# Swapping residues in a nanobody against acylphosphatase

Target, an acylphosphatase from Planctomycetota: MERRRVLYAGRVQGVGFRYTAERLAGAYPISGYVKNLADGRVELEAQGMGSDLDAFVDRLGLEMGGKIASATRSDLPVREGESGFEIRY

Starting nanobody: ELQLVESGGGLVQAGGSLTVSCAASGFDSDPYASGWSRQAPGKERELVAAILSKGKTQYADTVKGRFTISRDNAKNTLYLQMNSLKPEDTAMYYCAKEGRPGNGVKVYWGQGTQVTVSG

The predicted pose of the binder on its target:
């Protein structure tokens, strides 16, 4: 069990990024959220087994890669009791 | 310099087969995620096949059972074998490969190779 944050820069807001992330997340046993930031980036936090997080992030990157200029990953402490993956505002 | 060059596209009859390939240069030998996307006229680009960083393959439902993605790490080449081709498979096919510069992740794209399925 691990938790990651990924900050996406590029043409990532207003292009279906958050919807795509939520849809793809439903195929993996992960929890977390995706959110637009005021500076134009998208913040994603996801928690689950490392192999599921790898697959989810890989798939999202390949589907949205034409719009992503950069993605920056950092590790976070696991949050207990979190379920589901949601779009936050 | 990191480059991806697709080749092998062309005109093929419906029901036929075609293999497209993607030569990568400037990438290290680590097994990063890679895949094939396609864009038909008037449509958005869609991911059709992927090899994820741990080697698992995934396919779009519209191509499952007909397309096979593979790679040759010694040659830094990604392949897409397309069988039982249909006119709706007509598209520009782009390869994509993840890179992990520093502590980030970036996806690189080729220029595309055209596949046209007639009939």
């Amino acid at each position: 069990m691990e938790r990651r944050r990924v900050l996406y820069a590029g043409r990532v807001q207003g292009v279906g990024f958050r919807y795509t992330a939520e849809r793809l997340a439903g195929a993996y046993p992960i929890s977390g959220y995706v959110k637009n930031l005021a500076d134009g980036r998208v913040e994603l936090e996801a928690q689950g087994m490392g192999s599921d997080l790898d697959a989810f992030v890989d798939r999202l990157g390949l589907e949205m890669g034409g719009k992503i200029a950069s993605a920056t990953r950092s590790d976070l402490p696991v949050r207990e009791g979190e379920s589901g993956f949601e779009i936050r505002y | 310099e990191l480059q991806l060059v697709e080749s092998g596209g062309g005109l093929v009859q419906a029901g036929g087969s075609l293999t497209v390939s993607c030569a990568a240069s400037g990438f290290d030998s680590d097994p990063y995620a890679s895949g094939w996307s396609r864009q038909a006229p008037g449509k958005e680009r869609e991911l059709v096949a992927a090899i994820l960083s741990k080697g698992k393959t995934q396919y779009a439902d519209t191509v499952k059972g007909r397309f096979t993605i593979s790679r040759d790490n010694a040659k830094n080449t990604l392949y897409l074998q397309m069988n039982s081709l249909k006119p709706e498979d007509t598209a520009m096919y782009y390869c994509a490969k993840e890179g992990r510069p520093g502590n980030g992740v970036k996806v690189y794209w080729g220029q595309g190779t055209q596949v046209t399925v007639s009939g």

The target site centers on a helical stretch from Ser51 to Glu63, with Tyr28 nearby and strand residues Arg4, Val6 and Ala71 to Arg73 alongside. Numbering runs sequentially along each chain, not by an antibody scheme.

Every structure and outcome here is computed rather than measured. Each mutant is made from the running best, initially the starting nanobody, and its swaps carry forward only if it improves on that design.

## Mutant 1

Q: How does binding shift, if at all, with p.Glu98Tyr and p.Gly104Trp?

A: It is predicted to shift downward. In the binder's CDR3, Glu98 sits near the like-charged target Asp58, and Gly104 grazes target Ala71. The two aromatic replacements may crowd the interface, but the mutant has no reliable pose to confirm this.

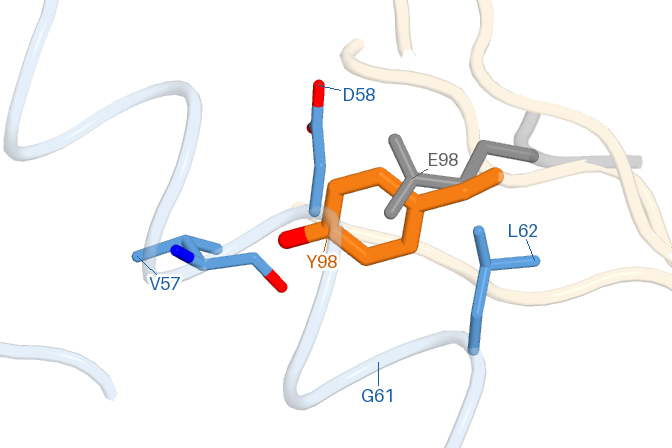
The p.Glu98Tyr swap, old side chain gray and new orange, with target Val57, Asp58, Gly61 and Leu62 in blue. Dashes in these pictures mark polar contacts in a single prediction; the text goes by what most predictions agree on, which may be fewer bonds.

## Mutant 2

Q: Does p.Lys56Arg make this a weaker binder?

A: No, predicted binding is essentially unchanged. CDR2's Lys56 has no consistent partner, whereas arginine forms a salt bridge with target Asp52. Losses elsewhere, including binder Val105's backbone hydrogen bond to target Ala71, may cancel that gain. Lysine stays.

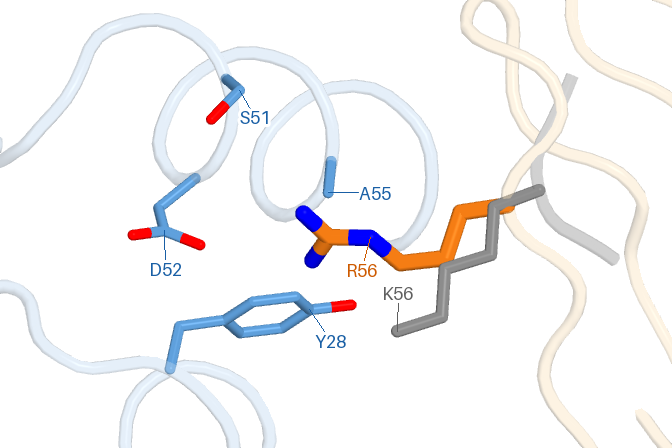
The p.Lys56Arg swap with target Tyr28, Ser51, Asp52 and Ala55.

## Mutant 3

Q: Would a mutant with p.Ala33Gly and p.Val105Ile bind less well than the running best?

A: No, it is predicted to bind better, and both swaps carry forward. In CDR1, Ala33 rests against target Asp58, while glycine hydrogen-bonds to it through the backbone. In CDR3, Ile105 keeps valine's backbone bond to target Ala71 and adds packing against target Val6, Val57 and Arg73. Binder Asn103 also gains a backbone bond with target Arg73. A closer approach and fuller hydrophobic packing could both help, but their shares cannot be separated.

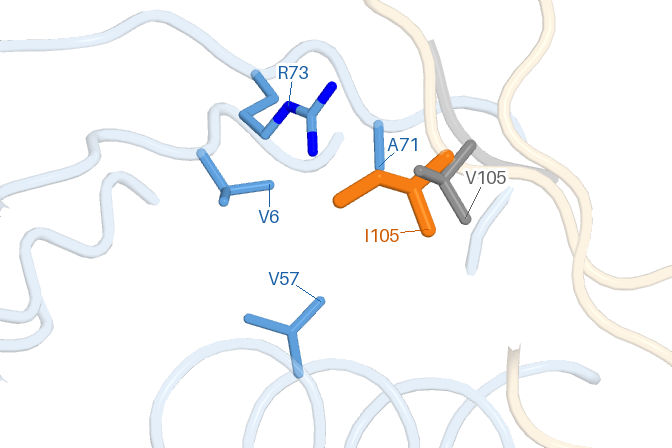
The p.Val105Ile swap with target Val6, Val57, Ala71 and Arg73.

## Mutant 4

Q: Do p.Tyr32His and p.Lys54Leu do anything to binding?

A: Not really: the pair is predicted to be neutral and is not kept. CDR1 position 32 only brushes target Asp58 with either ring, and CDR2 position 54 lies against target Ser51 with either side chain. These modest contacts seem tolerant of different chemistry.

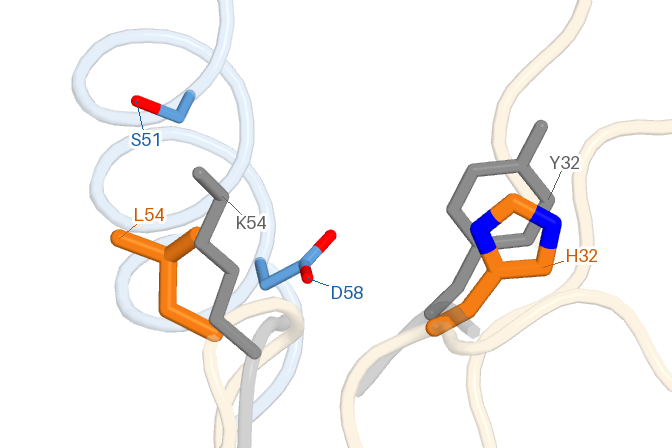
The p.Lys54Leu and p.Tyr32His swaps with target Ser51 and Asp58.

## Mutant 5

Q: Which direction does binding move with p.Arg100Asp?

A: Sharply downward, in the prediction. CDR3's Arg100 forms a salt bridge with target Asp58, despite lying near target Arg73. The mutant cannot be placed with confidence, but aspartate would presumably turn that attraction into repulsion.

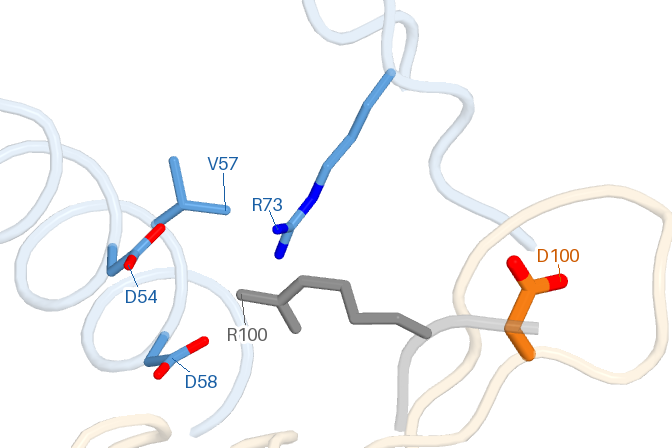
The p.Arg100Asp swap with target Asp54, Val57, Asp58 and Arg73.

## Mutant 6

Q: Do p.Lys54Leu and p.Arg100Ile strengthen the binder's hold?

A: No, predicted binding gets much weaker. Beforehand, binder Lys54 touches target Ser51 and binder Arg100 pairs with target Asp58; afterward, the pose is uncertain. Since p.Lys54Leu is tolerated in mutant 4, losing arginine is the likelier cause.

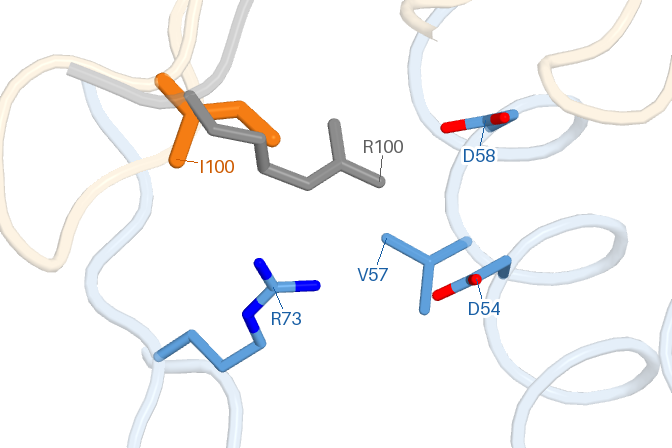
The p.Arg100Ile swap with target Asp54, Val57, Asp58 and Arg73.

## Mutant 7

Q: Can you tell how binding shifts, if at all, with p.Asn103Leu?

A: Computed binding shifts downward. Both residues at this CDR3 position make a backbone-to-backbone hydrogen bond with target Arg73, so the contacts do not explain the drop. Asparagine may better suit the loop's shape.

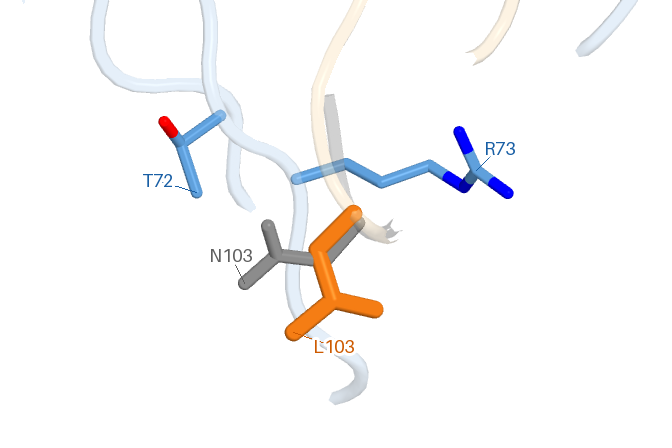
The p.Asn103Leu swap with target Thr72 and Arg73.

## Mutant 8

Q: Do p.Tyr32His and p.Arg100Leu make the nanobody a weaker binder?

A: Yes, it is predicted to be far weaker, with no dependable pose. Binder Tyr32 only skims target Asp58, and histidine is tolerated there in mutant 4. Suspicion again falls on binder position 100, where leucine cannot replace arginine's salt bridge to target Asp58.

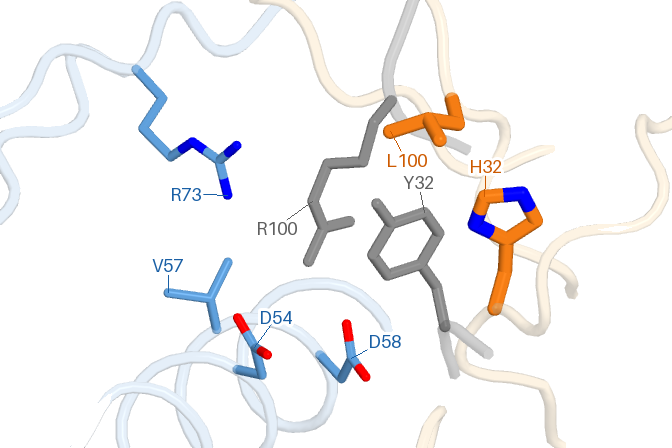
The p.Arg100Leu and p.Tyr32His swaps with target Asp54, Asp58 and Arg73.

## Mutant 9

Q: Would the p.Glu98Trp mutant bind less well than the running best?

A: Yes, it is expected to bind much less well. Binder Glu98 lies against target Asp58 and Leu62, putting two negative charges close together. Tryptophan removes one, yet no convincing pose emerges. Its double ring is probably too large for the space.

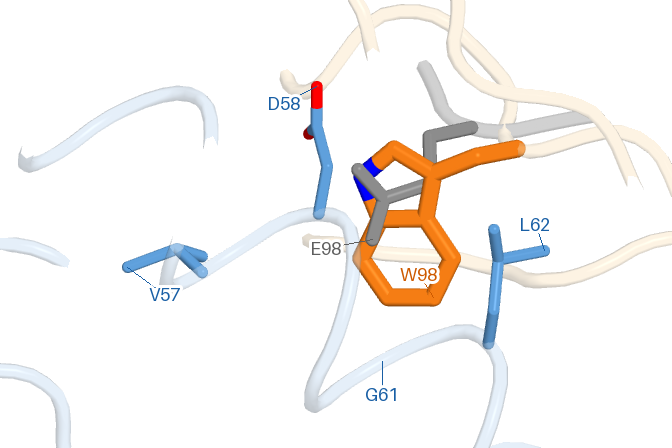
The p.Glu98Trp swap with target Val57, Asp58, Gly61 and Leu62.

## Mutant 10

Q: Do p.Gly35Ala and p.Leu52Asp affect binding at all?

A: Yes, they weaken predicted binding. In CDR1, Ala35 packs against target Leu62, which glycine hardly reaches, but binder framework Leu47 loses its contact there. In CDR2, Leu52's packing against target Asp58 and Arg59 gives way to an aspartate that hydrogen-bonds to target Tyr28 and touches target Ala55. That bond may not repay the cost of partly burying a charge, though either swap could be responsible.

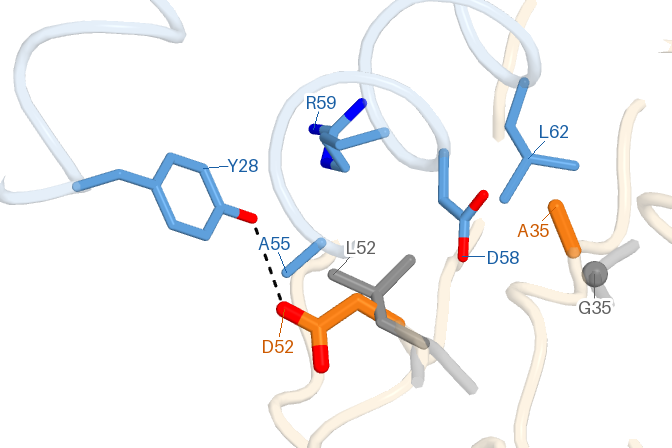
The p.Leu52Asp and p.Gly35Ala swaps with target Tyr28, Ala55, Asp58, Arg59 and Leu62.

## Mutant 11

Q: Which way does binding move with p.Ser53Arg?

A: Modelled binding moves steeply downward. CDR2's small Ser53 sits close enough to hydrogen-bond to the backbone of target Ala55. Arginine plausibly cannot fit so near the helix, although the mutant's placement is too uncertain to show it.

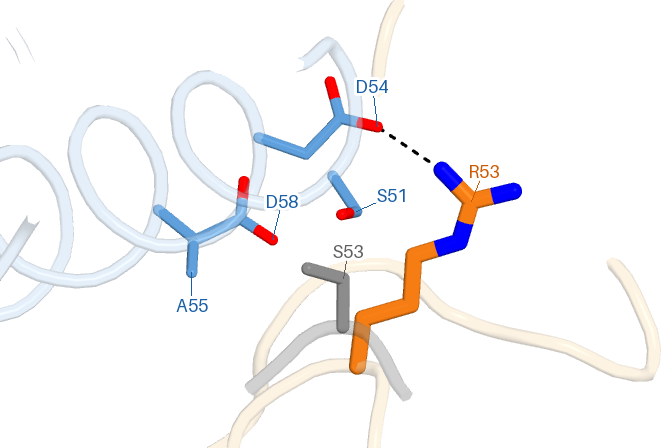
The p.Ser53Arg swap with target Ser51, Asp54, Ala55 and Asp58.

## Mutant 12

Q: Does p.Glu98Val strengthen how the binder holds the target?

A: Yes, it greatly strengthens predicted binding and joins the running best. Valine keeps glutamate's packing against target Asp58 and Leu62 without the negative charge, and binder Arg100 gains a salt bridge with target Asp54. Tryptophan is also uncharged, so the benefit probably depends on relieving repulsion with a side chain compact enough to fit.

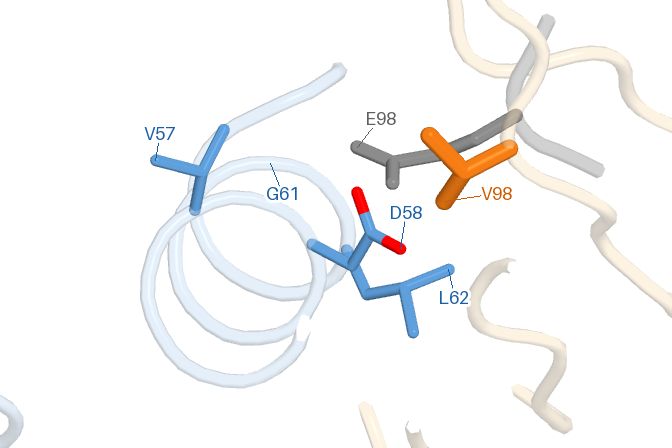
The p.Glu98Val swap with target Val57, Asp58, Gly61 and Leu62.

## Mutant 13

Q: With binder Val98 in place, how does p.Arg100Asp shift binding, if at all?

A: The predicted shift is far downward. Binder Arg100 bridges target Asp54 and Asp58, while aspartate finds no lasting partner. The backbone bonds from binder Gly33 to target Asp58 and binder Asn103 to target Arg73 also disappear. The acidic pair apparently matters more here than the target's nearby Arg4 and Arg73.

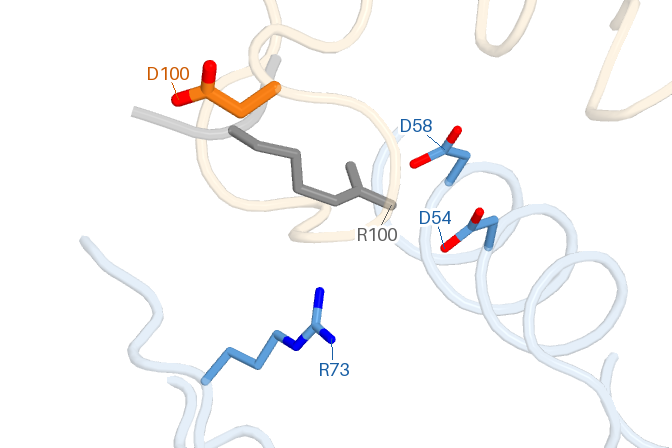
The p.Arg100Asp swap with target Asp54, Asp58 and Arg73.

## Mutant 14

Q: Do p.Leu52Phe and p.Ile105Val make this a weaker binder?

A: Yes, much weaker by prediction. Binder Phe52 keeps leucine's contacts with target Asp58 and Arg59 but loses target Ala55, and binder Leu47 leaves target Arg59. Binder Val105, a carbon shorter than isoleucine, no longer reaches target Val6. Poorer packing at either position could contribute.

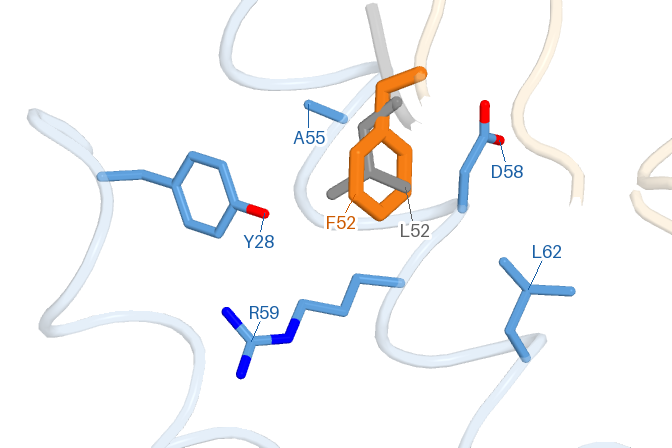
The p.Leu52Phe swap with target Tyr28, Ala55, Asp58, Arg59 and Leu62.

## Mutant 15

Q: Would a mutant carrying p.Ser53Phe and p.Val98Tyr bind less well than the running best?

A: Yes, it is predicted to bind far less well. Binder Ser53 nestles against target Ala55, and binder Val98 against target Asp58 and Leu62. With rings at both positions there is no trustworthy pose. Crowding is a reasonable guess, given mutants 9 and 11.

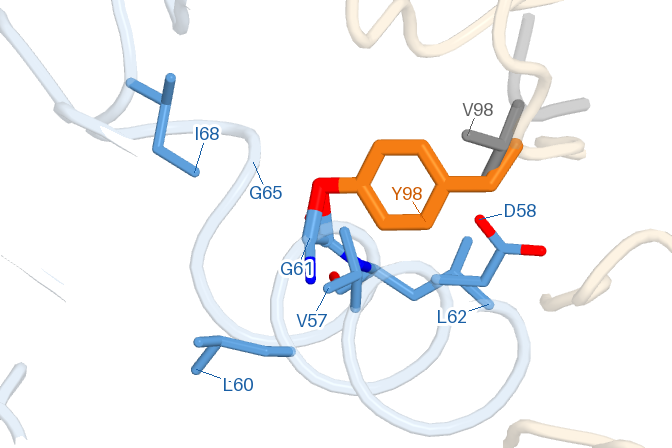
The p.Val98Tyr swap with target Val57, Asp58, Gly61, Leu62 and their neighbors.

## Mutant 16

Q: Do p.Ser53Ala and p.Gln58Asp do anything to binding?

A: Yes, they strengthen predicted binding, and both are kept. Binder Ala53 retains serine's contact with target Ala55 and adds target Ser51. Also in CDR2, Gln58 hydrogen-bonds to target Tyr28 and Arg59, whereas aspartate forms a salt bridge with that arginine. Binder Lys56 now leans on target Tyr28. Snugger packing, charge pairing or both may account for the gain.

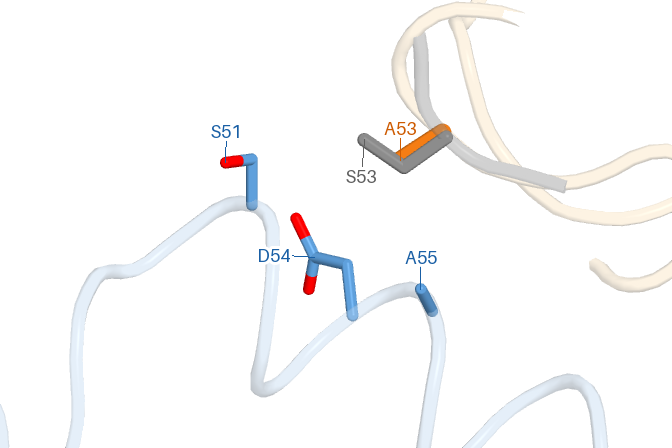
The p.Ser53Ala swap with target Ser51, Asp54 and Ala55.

## Mutant 17

Q: In which direction does p.Asn103Gly move binding?

A: Downward, as computed. Binder Asn103 holds target Arg73 through backbone hydrogen bonds, while glycine scarcely meets it. Binder Arg100 loses its packing there, and binder Gly102 its hydrogen bond. Glycine's flexibility may loosen the loop, consistent with the idea from mutant 7 that asparagine supports its shape.

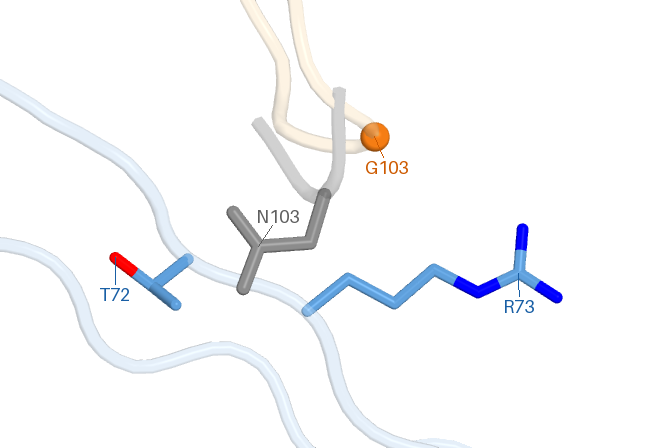
The p.Asn103Gly swap with target Thr72 and Arg73.

## Mutant 18

Q: Does p.Ile105Pro tighten the binder's grip?

A: No, predicted binding gets weaker. Proline has no backbone NH to donate, and binder Ile105's hydrogen bond with target Ala71 is lost. The ring touches target Val57 and Ala71 but gives up target Val6 and Arg73. Both kinds of loss probably count.

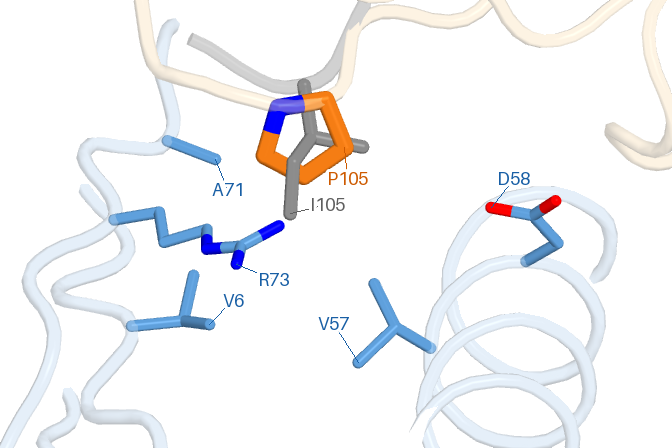
The p.Ile105Pro swap with target Val6, Val57, Ala71 and Arg73.

## Mutant 19

Q: What shift in binding, if any, comes with p.Leu52Trp and p.Val107Leu?

A: A large downward shift is predicted. Binder Trp52 trades leucine's contact with target Ala55 for target Leu62. In CDR3, Val107 touches target Gly61, and leucine adds target Leu62 and Gly65. However, binder Ala53 and Lys54 lose target Ser51, and binder Lys56 loses target Tyr28. The added bulk may lever CDR2 away, though neither swap is tested alone.

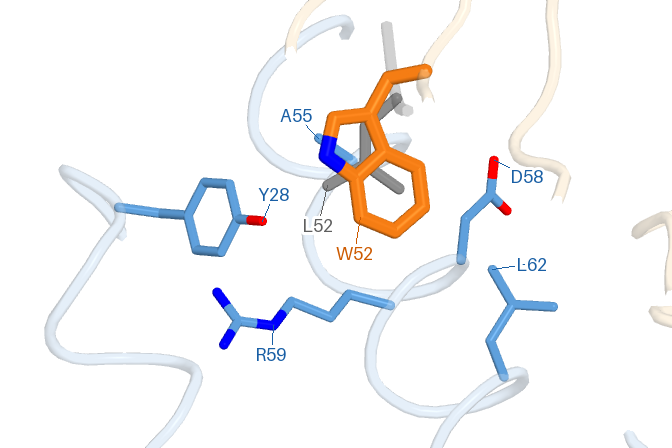
The p.Leu52Trp swap with target Tyr28, Ala55, Asp58, Arg59 and Leu62.

## What this target wants from a binder

The overall best is mutant 16, carrying p.Ala33Gly, p.Ser53Ala, p.Gln58Asp, p.Glu98Val and p.Val105Ile. It has a confidently modelled interface and is predicted to bind far better than the starting nanobody.

Its sequence: ELQLVESGGGLVQAGGSLTVSCAASGFDSDPYGSGWSRQAPGKERELVAAILAKGKTDYADTVKGRFTISRDNAKNTLYLQMNSLKPEDTAMYYCAKVGRPGNGIKVYWGQGTQVTVSG

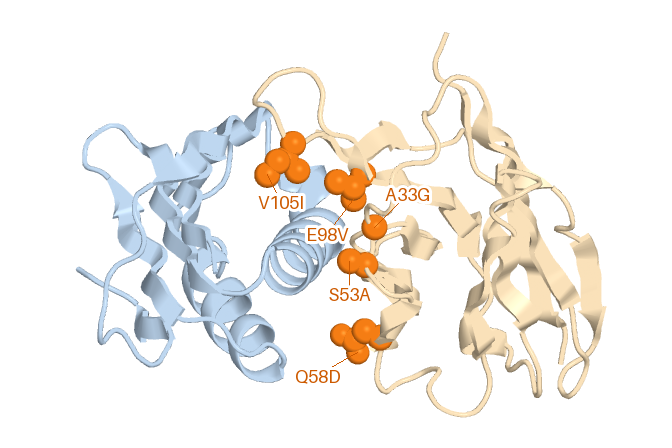
The final complex, target pale blue and binder pale orange, with side chains that differ from the start as orange spheres.

At the target's acidic Asp54 and Asp58, the predictions favor arginine at binder position 100 and a compact, uncharged valine at 98. Along the target's strands, they favor binder Asn103 and Ile105, which make backbone hydrogen bonds while isoleucine also covers target Val6 and Val57.

Elsewhere along the helix, they favor binder Gly33, Leu52, a small residue at 53, and aspartate at 58 facing target Arg59, although most of this evidence comes from paired swaps.

In the binder, the predictions argue against replacing Arg100, a negative charge or aromatic ring at 98, bulk at 53, leucine or glycine at 103, proline at 105 and, less certainly, aspartate or aromatics at 52.